The target is a DNA polymerase beta domain protein region from Bacteroidota, possibly a single domain of a larger protein. Its binding site consists mainly of a helix and a neighboring strand. The helix runs from a basic end, past two aromatic side chains, into a strongly acidic stretch.

Target sequence: MTRQAFIQAVKQVIQQIDPQAEVWLFGSQARGDARPDSDWDFLMLTDMPVDRRFKYAVWDRLNDLELDAERVISTRIHNKTQWHQLAVTDLYQTVQQEGKRL

The binder is a nanobody, with this starting sequence: QVQLVESGGGVVQPGRSLRLSCAASGFNFRMYTPGWYRQAPGKQRELVAYISGFDARTRYADSVKGRFTISRDNSKNTMYLQMNSLKPEDTAVYYCARFDIHIGDQRYWGQGTQVTVSS

In silico complex, binder last:
């Protein structure tokens, strides 16, 4: 599976759950300095309520893709409104500095 | 102190079995999606098996389906991977993992346990 095909597959999985979700790539895969064993870091921003049950539903769908793709997917999941309240966090600043909206 | 400690690896002949254990300690909640990963030399770490956080069903990579069984014993805070009919291509370091859903959805890894399948 190519890099672009993989990225599109992740986006599709997330947007099947919420078609209006924002999907961002960040971390070493976004910067272009990933090592062969680097995780793939994604951010899902959604207007849906984000609780434990919702997170497990998203992660289960991505874990199914992980089984096929032979890549490690790490997905952060936040509500869009609550995301902007996290501006002081390292995660927010990293995504603002290097993130690529898909 | 959150810790994940894998054990049960070793050197075995093809066709034999091993059971891996992952003992979790140092945390007071059970909010995670447990899974086993492996990394062969020169390859990316790959998901082998997990227990769904949504419906508690087990899922497996095609390469291990029918041979490996993941299970969990919550009273011992321990996850297991039963590996039957081992093949040389199963040779890898095996890791257990979980997410901490309270602190930025971080994934936590154990130190790994080596499994070597050779004649």
């Amino acid at each position: 599976m190519t890099r672009q095909a993989f990225i599109q597959a992740v986006k599709q999985v997330i947007q099947q759950i919420d078609p209006q979700a924002e999907v961002w790539l960040f971390g070493s895969q976004a910067r272009g300095d990933a090592r062969p064993d680097s995780d793939w870091d994604f951010l899902m921003l959604t207007d849906m309520p984000v609780d434990r049950r919702f997170k497990y539903a998203v992660w289960d769908r991505l874990n199914d893709l992980e089984l096929d793709a032979e890549r490690v997917i790490s997905t952060r999941i936040h509500n869009k409104t609550q995301w902007h309240q996290l501006a002081v966090t390292d995660l927010y600043q990293t995504v603002q500095q290097e993130g690529k909206r898909l | 102190q959150v810790q994940l400690v894998e054990s049960g690896g070793g050197v075995v002949q093809p066709g034999r079995s091993l059971r891996l254990s992952c003992a979790a300690s140092g945390f007071n909640f059970r909010m995670y999606t447990p899974g086993w990963y492996r990394q062969a030399p020169g390859k990316q770490r790959e998901l082998v098996a997990y227990i769904s956080g949504f419906d508690a069903r087990t899922r497996y990579a095609d390469s291990v389906k029918g041979r490996f069984t993941i299970s969990r014993d919550n009273s011992k805070n321990t996850m297991y991977l039963q590996m039957n009919s081992l093949k040389p291509e199963d040779t890898a370091v095996y890791y257990c993992a979980r997410f901490d859903i309270h602190i930025g959805d971080q994934r936590y890894w154990g130190q790994g346990t080596q499994v070597t399948v050779s004649s």

All structures and binding outcomes described here come from computation, not experiment. Residues are numbered sequentially along each chain rather than by an antibody scheme.

At the outset, the binder's CDR2 faces target D60 and D64, its CDR3 spans target K55, W59 and the strand, and its framework covers target E66, L67 and V72. Each mutant is compared with the parent sequence, meaning the best design up to that point.

The first swap, R107I, replaces a CDR3 arginine that forms a salt bridge with target E66 and a hydrogen bond to the backbone of target I73. It leaves the binder's predicted hold looser, and the parent sequence stands. The mutant has no reliably modelled pose, but isoleucine can make neither polar contact, which probably explains the loss.

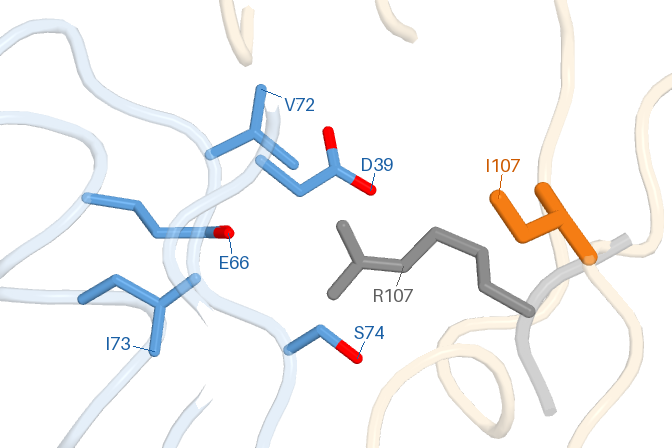
R107I near target E66, V72 and I73, with the old side chain in gray, the new one in orange and target residues in blue. Here and below, any dashes link polar atoms that lie close in one sampled model; some don't hold up in repeat predictions, and the text doesn't count them.

G104 in CDR3 hydrogen-bonds to target R76 through its backbone. When G104D is introduced, predicted binding improves, and this mutant becomes the parent sequence. The aspartate keeps the bond and also rests against target L91. Elsewhere, binder F54 loses its backbone bond to target D60, and binder D62 moves away from the like-charged target D68. The added packing and a negative charge near R76 are plausible sources of the gain.

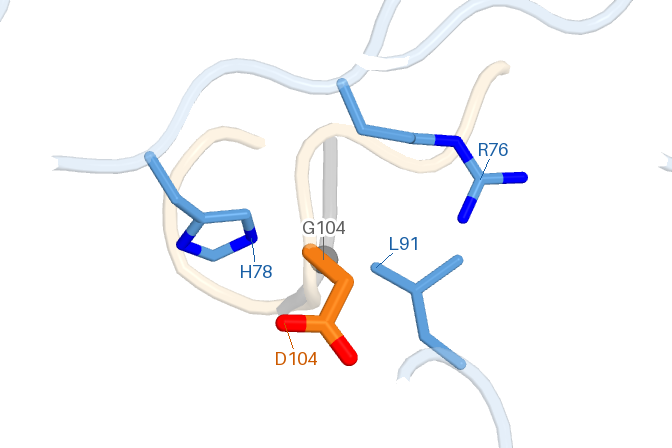
G104D with target R76, H78 and L91.

R59Y removes a CDR2 arginine that pairs with target D64 and lies against target L67. The swap greatly weakens computed binding and is dropped. The mutant cannot be placed on the target with confidence. A positive charge likely suits this acidic stretch much better than a neutral ring does.

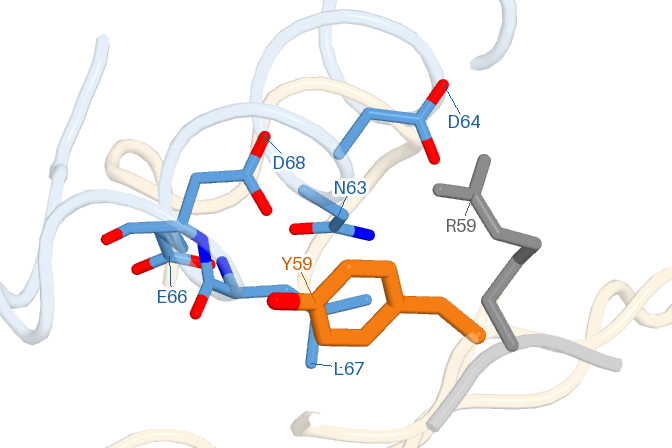
R59Y laid onto the earlier design's pose, near target D64, L67 and D68.

R107I is next made in the parent sequence carrying D104, where the arginine still engages target E66 and the I73 backbone. The modelled hold is far looser, again with no dependable pose, and R107 stays. The aspartate at 104 apparently cannot compensate for the arginine's polar contacts.

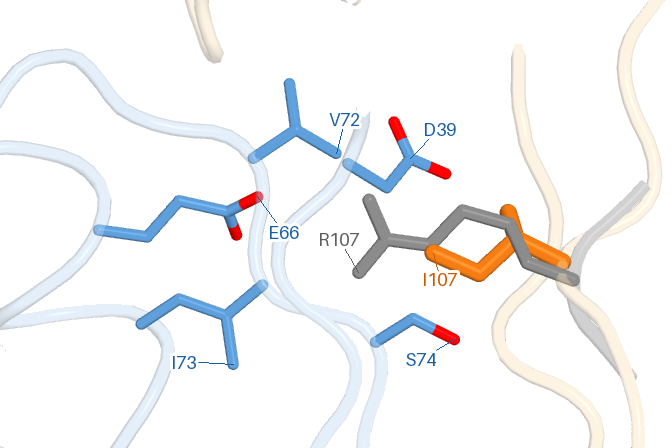
R107I beside target D39, E66, I73 and S74.

Binder D104 makes a backbone bond to target R76 and touches target L91. With D104H, predicted binding declines sharply, so the aspartate is retained. The mutant's placement is too uncertain to show new contacts. Loss of the negative charge, the bulk of the ring, or both may be responsible.

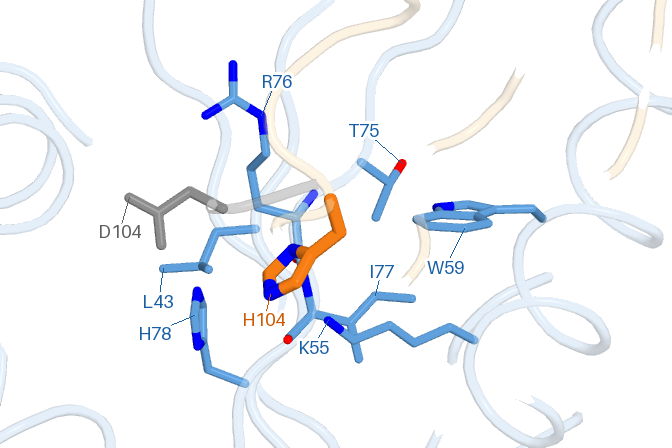
D104H laid onto the earlier design's pose, with target K55, W59, R76 and H78.

F54V shrinks a CDR2 side chain that, in the current parent sequence, leans on target R53. It strengthens computed binding and is carried forward with G104D. Valine sits against target Y56, A57 and D60, and the backbones of binder residues 53 and 54 both regain hydrogen bonds to D60. The smaller side chain seems to let the loop settle against the helix.

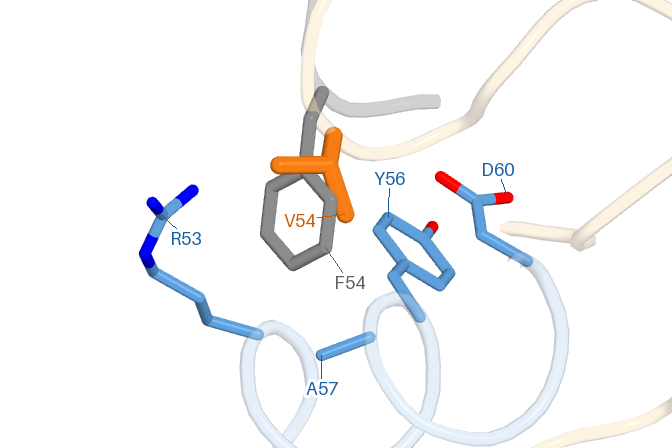
F54V with target R53, Y56, A57 and D60.

G53M adds a long side chain to the adjacent CDR2 glycine, whose backbone bonds to target D60. The predicted hold stays about as it was, and the swap is not kept. Methionine reaches target Y56, but both backbone bonds to D60 disappear, as does the contact between binder V54 and target A57. The gain and the losses appear to cancel.

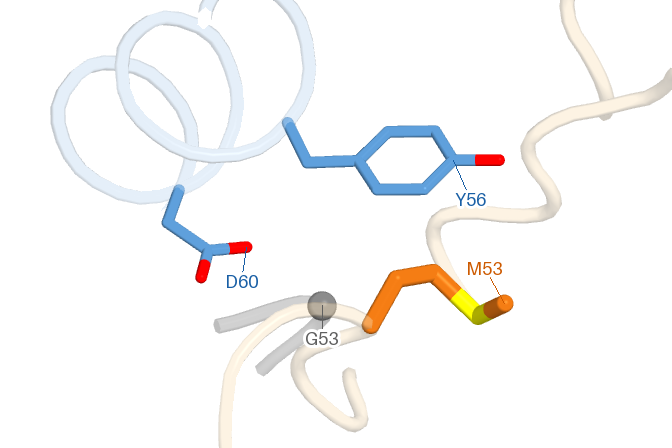
G53M beside target Y56 and D60.

By now binder D104 hydrogen-bonds to target H78 in addition to its contacts with R76 and L91. When D104L is introduced, modelled binding declines, and the parent sequence is unchanged. Leucine finds no lasting partner, and binder Y32 loses its contacts with target Y56, W59 and D60. Since aspartate outranks glycine, histidine and leucine, this position probably favors a small, acidic hydrogen-bond acceptor.

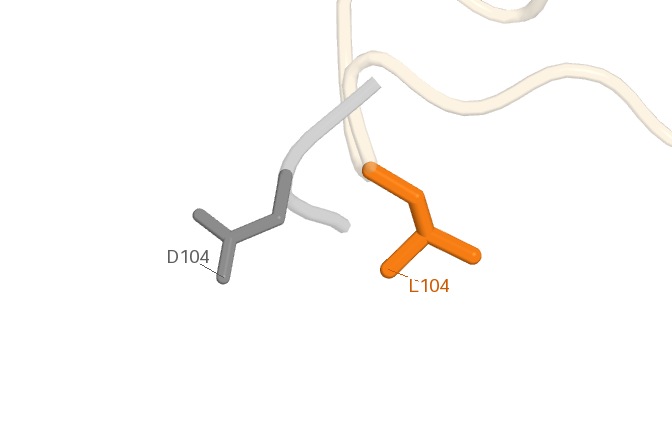
D104L with the old binder laid onto the new pose and no target residue near enough to draw.

P34M replaces a CDR1 proline that only grazes target N63. It greatly weakens predicted binding and is discarded. No trustworthy pose emerges, and so slight a contact does not explain the result. Proline may shape the loop, or methionine may simply not fit.

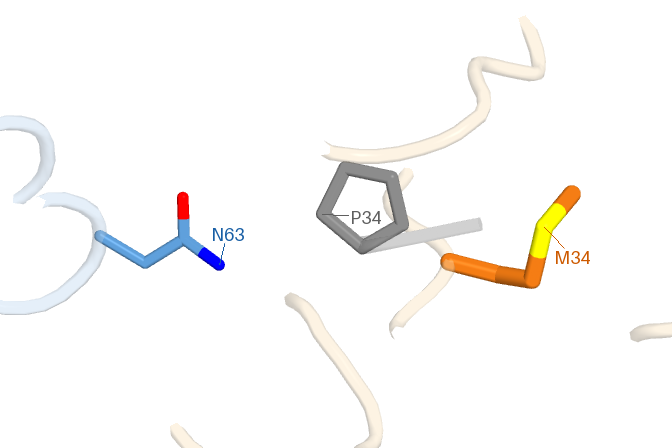
P34M laid onto the earlier design's pose, next to target N63.

G53N puts an amide side chain on the binder glycine whose backbone bonds to target D60. It leaves the computed hold much the same, and glycine stays. Asparagine meets target Y56, binder R57 and R59 gain salt bridges to target D64 and D68 respectively, and R59 also touches target L67. However, both backbone bonds to D60 go, along with the packing of binder V54 on target A57 and binder R45 on target V72. This looks like another even trade.

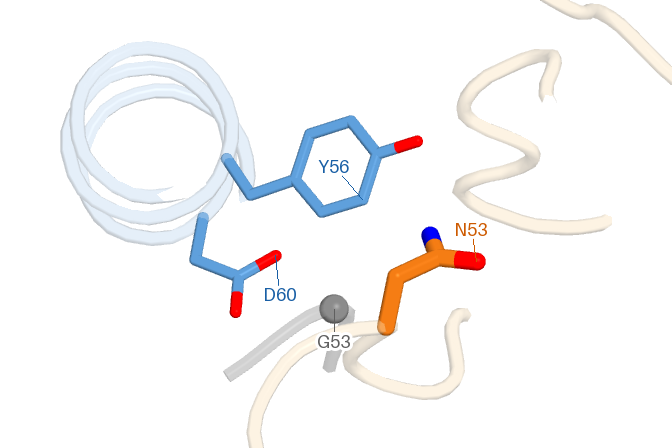
G53N with target Y56 and D60.

M31 in CDR1 only brushes target Y56. When M31I is introduced, predicted binding holds steady, and methionine is kept. Isoleucine makes no consistent contact, which suggests that this side chain contributes little. The bonds from binder V54 to target D60 and from binder D104 to target H78 lapse without evident cost.

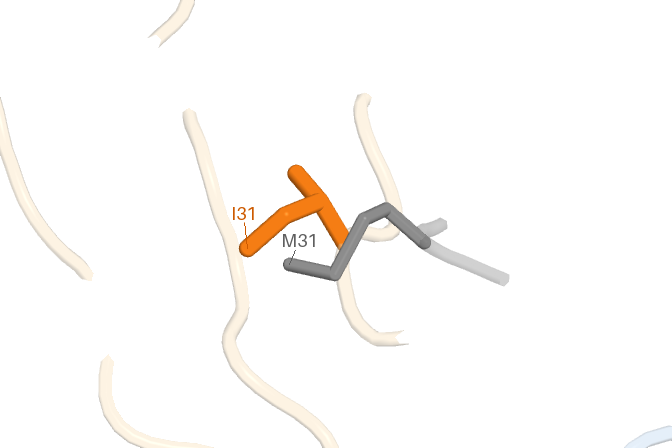
M31I, with no target residue close enough to be shown.

Y32F removes the hydroxyl from a CDR1 tyrosine that lies against target Y56 and W59 and hydrogen-bonds to target D60 and N63. The swap leaves modelled binding essentially as is and is not adopted. Phenylalanine retains only a glancing contact with Y56. The contacts do not explain why losing so much costs so little.

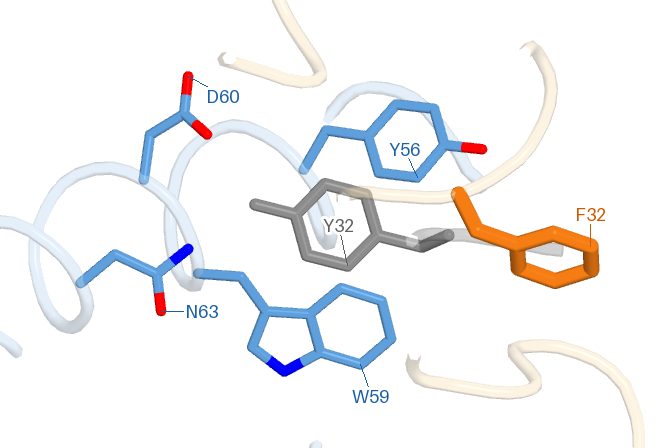
Y32F among target Y56, W59, D60 and N63.

V54T exchanges a methyl for a hydroxyl on the binder residue nestled against target Y56, A57 and D60. The expected hold is about unchanged, so valine remains. Threonine keeps the Y56 and A57 packing and the backbone bond, and adds a side-chain hydrogen bond to D60. The small, branched shape the two share seems to matter more than polarity.

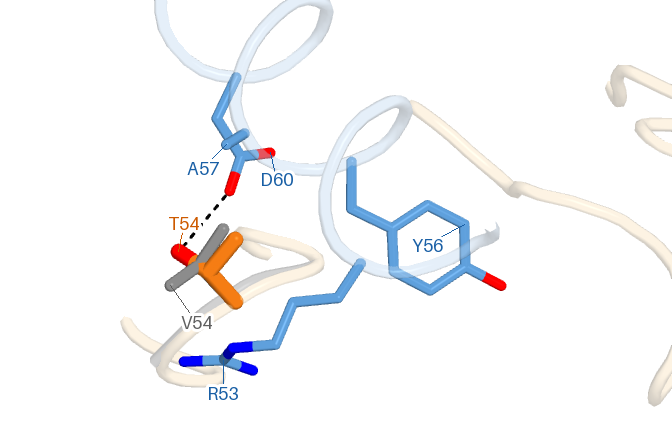
V54T with target R53, Y56, A57 and D60.

G53A adds just a methyl to the CDR2 glycine bonded to target D60. Computed binding holds steady, and the parent sequence stands. Alanine preserves the backbone bond and touches target Y56. As methionine and asparagine also reach Y56 without a net gain, that contact appears to offer limited benefit.

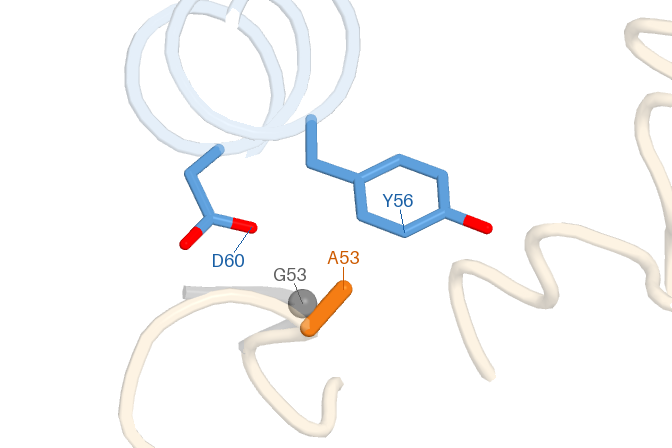
G53A next to target Y56 and D60.

D105K reverses the charge of a CDR3 residue that sits among target K55, W59 and R76, forming a salt bridge with K55 and a hydrogen bond to the I77 backbone. It weakens predicted binding and is set aside. Lysine hardly reaches R76, probably because this basic patch repels it. Binder Y32 also loses target Y56, W59 and D60, and new contacts from binder M31 to target Y56 and binder F99 to target N63 seem not to compensate.

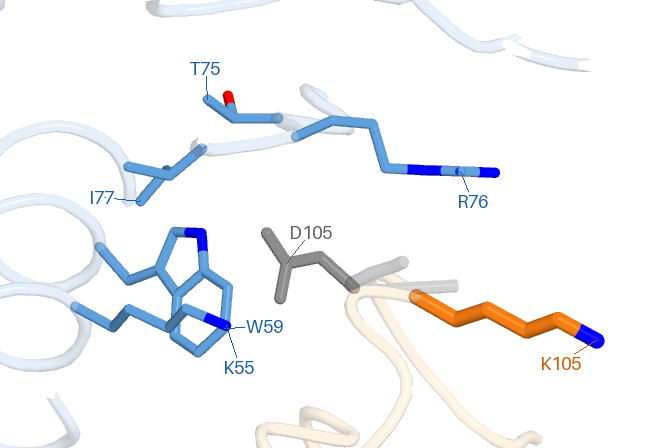
D105K with target K55, W59, R76 and I77.

F99 in CDR3 rests against target W59. F99I leaves the modelled hold tighter and joins the parent sequence. Isoleucine lies against the same tryptophan, so the contacts alone do not account for the gain. A compact aliphatic side chain may fit the indole ring's surroundings better.

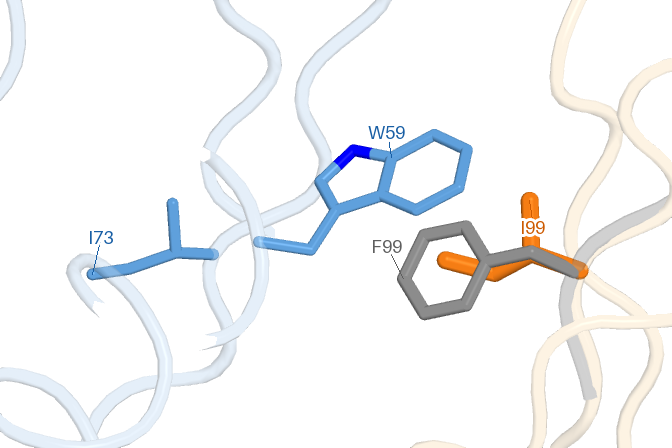
F99I beside target W59 and I73.

I101, also in CDR3, touches target R52, K55 and W59. When I101V is introduced, predicted binding holds steady, and isoleucine is retained. The shorter valine touches only W59, suggesting that the contacts with R52 and K55 add little.

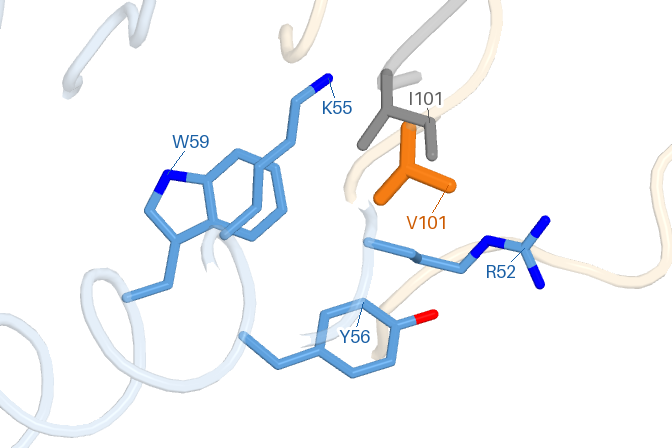
I101V with target R52, K55, Y56 and W59.

The best design overall is F54V/F99I/G104D, which has a confidently modelled interface and is predicted to bind far better than the starting nanobody.

Final sequence: QVQLVESGGGVVQPGRSLRLSCAASGFNFRMYTPGWYRQAPGKQRELVAYISGVDARTRYADSVKGRFTISRDNSKNTMYLQMNSLKPEDTAVYYCARIDIHIDDQRYWGQGTQVTVSS

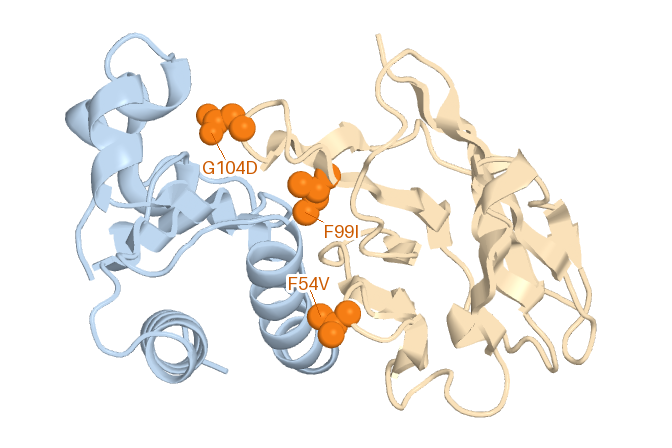
The whole final complex, with the target in pale blue, the binder in pale orange and the side chains of F54V/F99I/G104D as orange spheres.

The predictions favor a binder whose charges complement each part of this site. Aspartates at binder positions 104 and 105 suit the region around target K55, R76 and H78. Arginines at binder positions 59 and 107 suit the acidic stretch, although their salt bridges are absent from the final model, where R107 keeps only its bond to the target's I73 backbone. Compact, branched side chains are preferred to phenylalanine at two binder positions: valine or threonine at 54, against target Y56 and A57, and isoleucine at 99, against target W59. Binder Y37, L47, Y50, S52 and W109 supply further contacts, but their preferences are untested.

The swaps tried at binder positions 31, 32, 53 and 101 make little predicted difference. What the models disfavor is histidine or leucine at 104, a positive charge at 105, a neutral replacement for R59 or R107, and methionine in place of P34.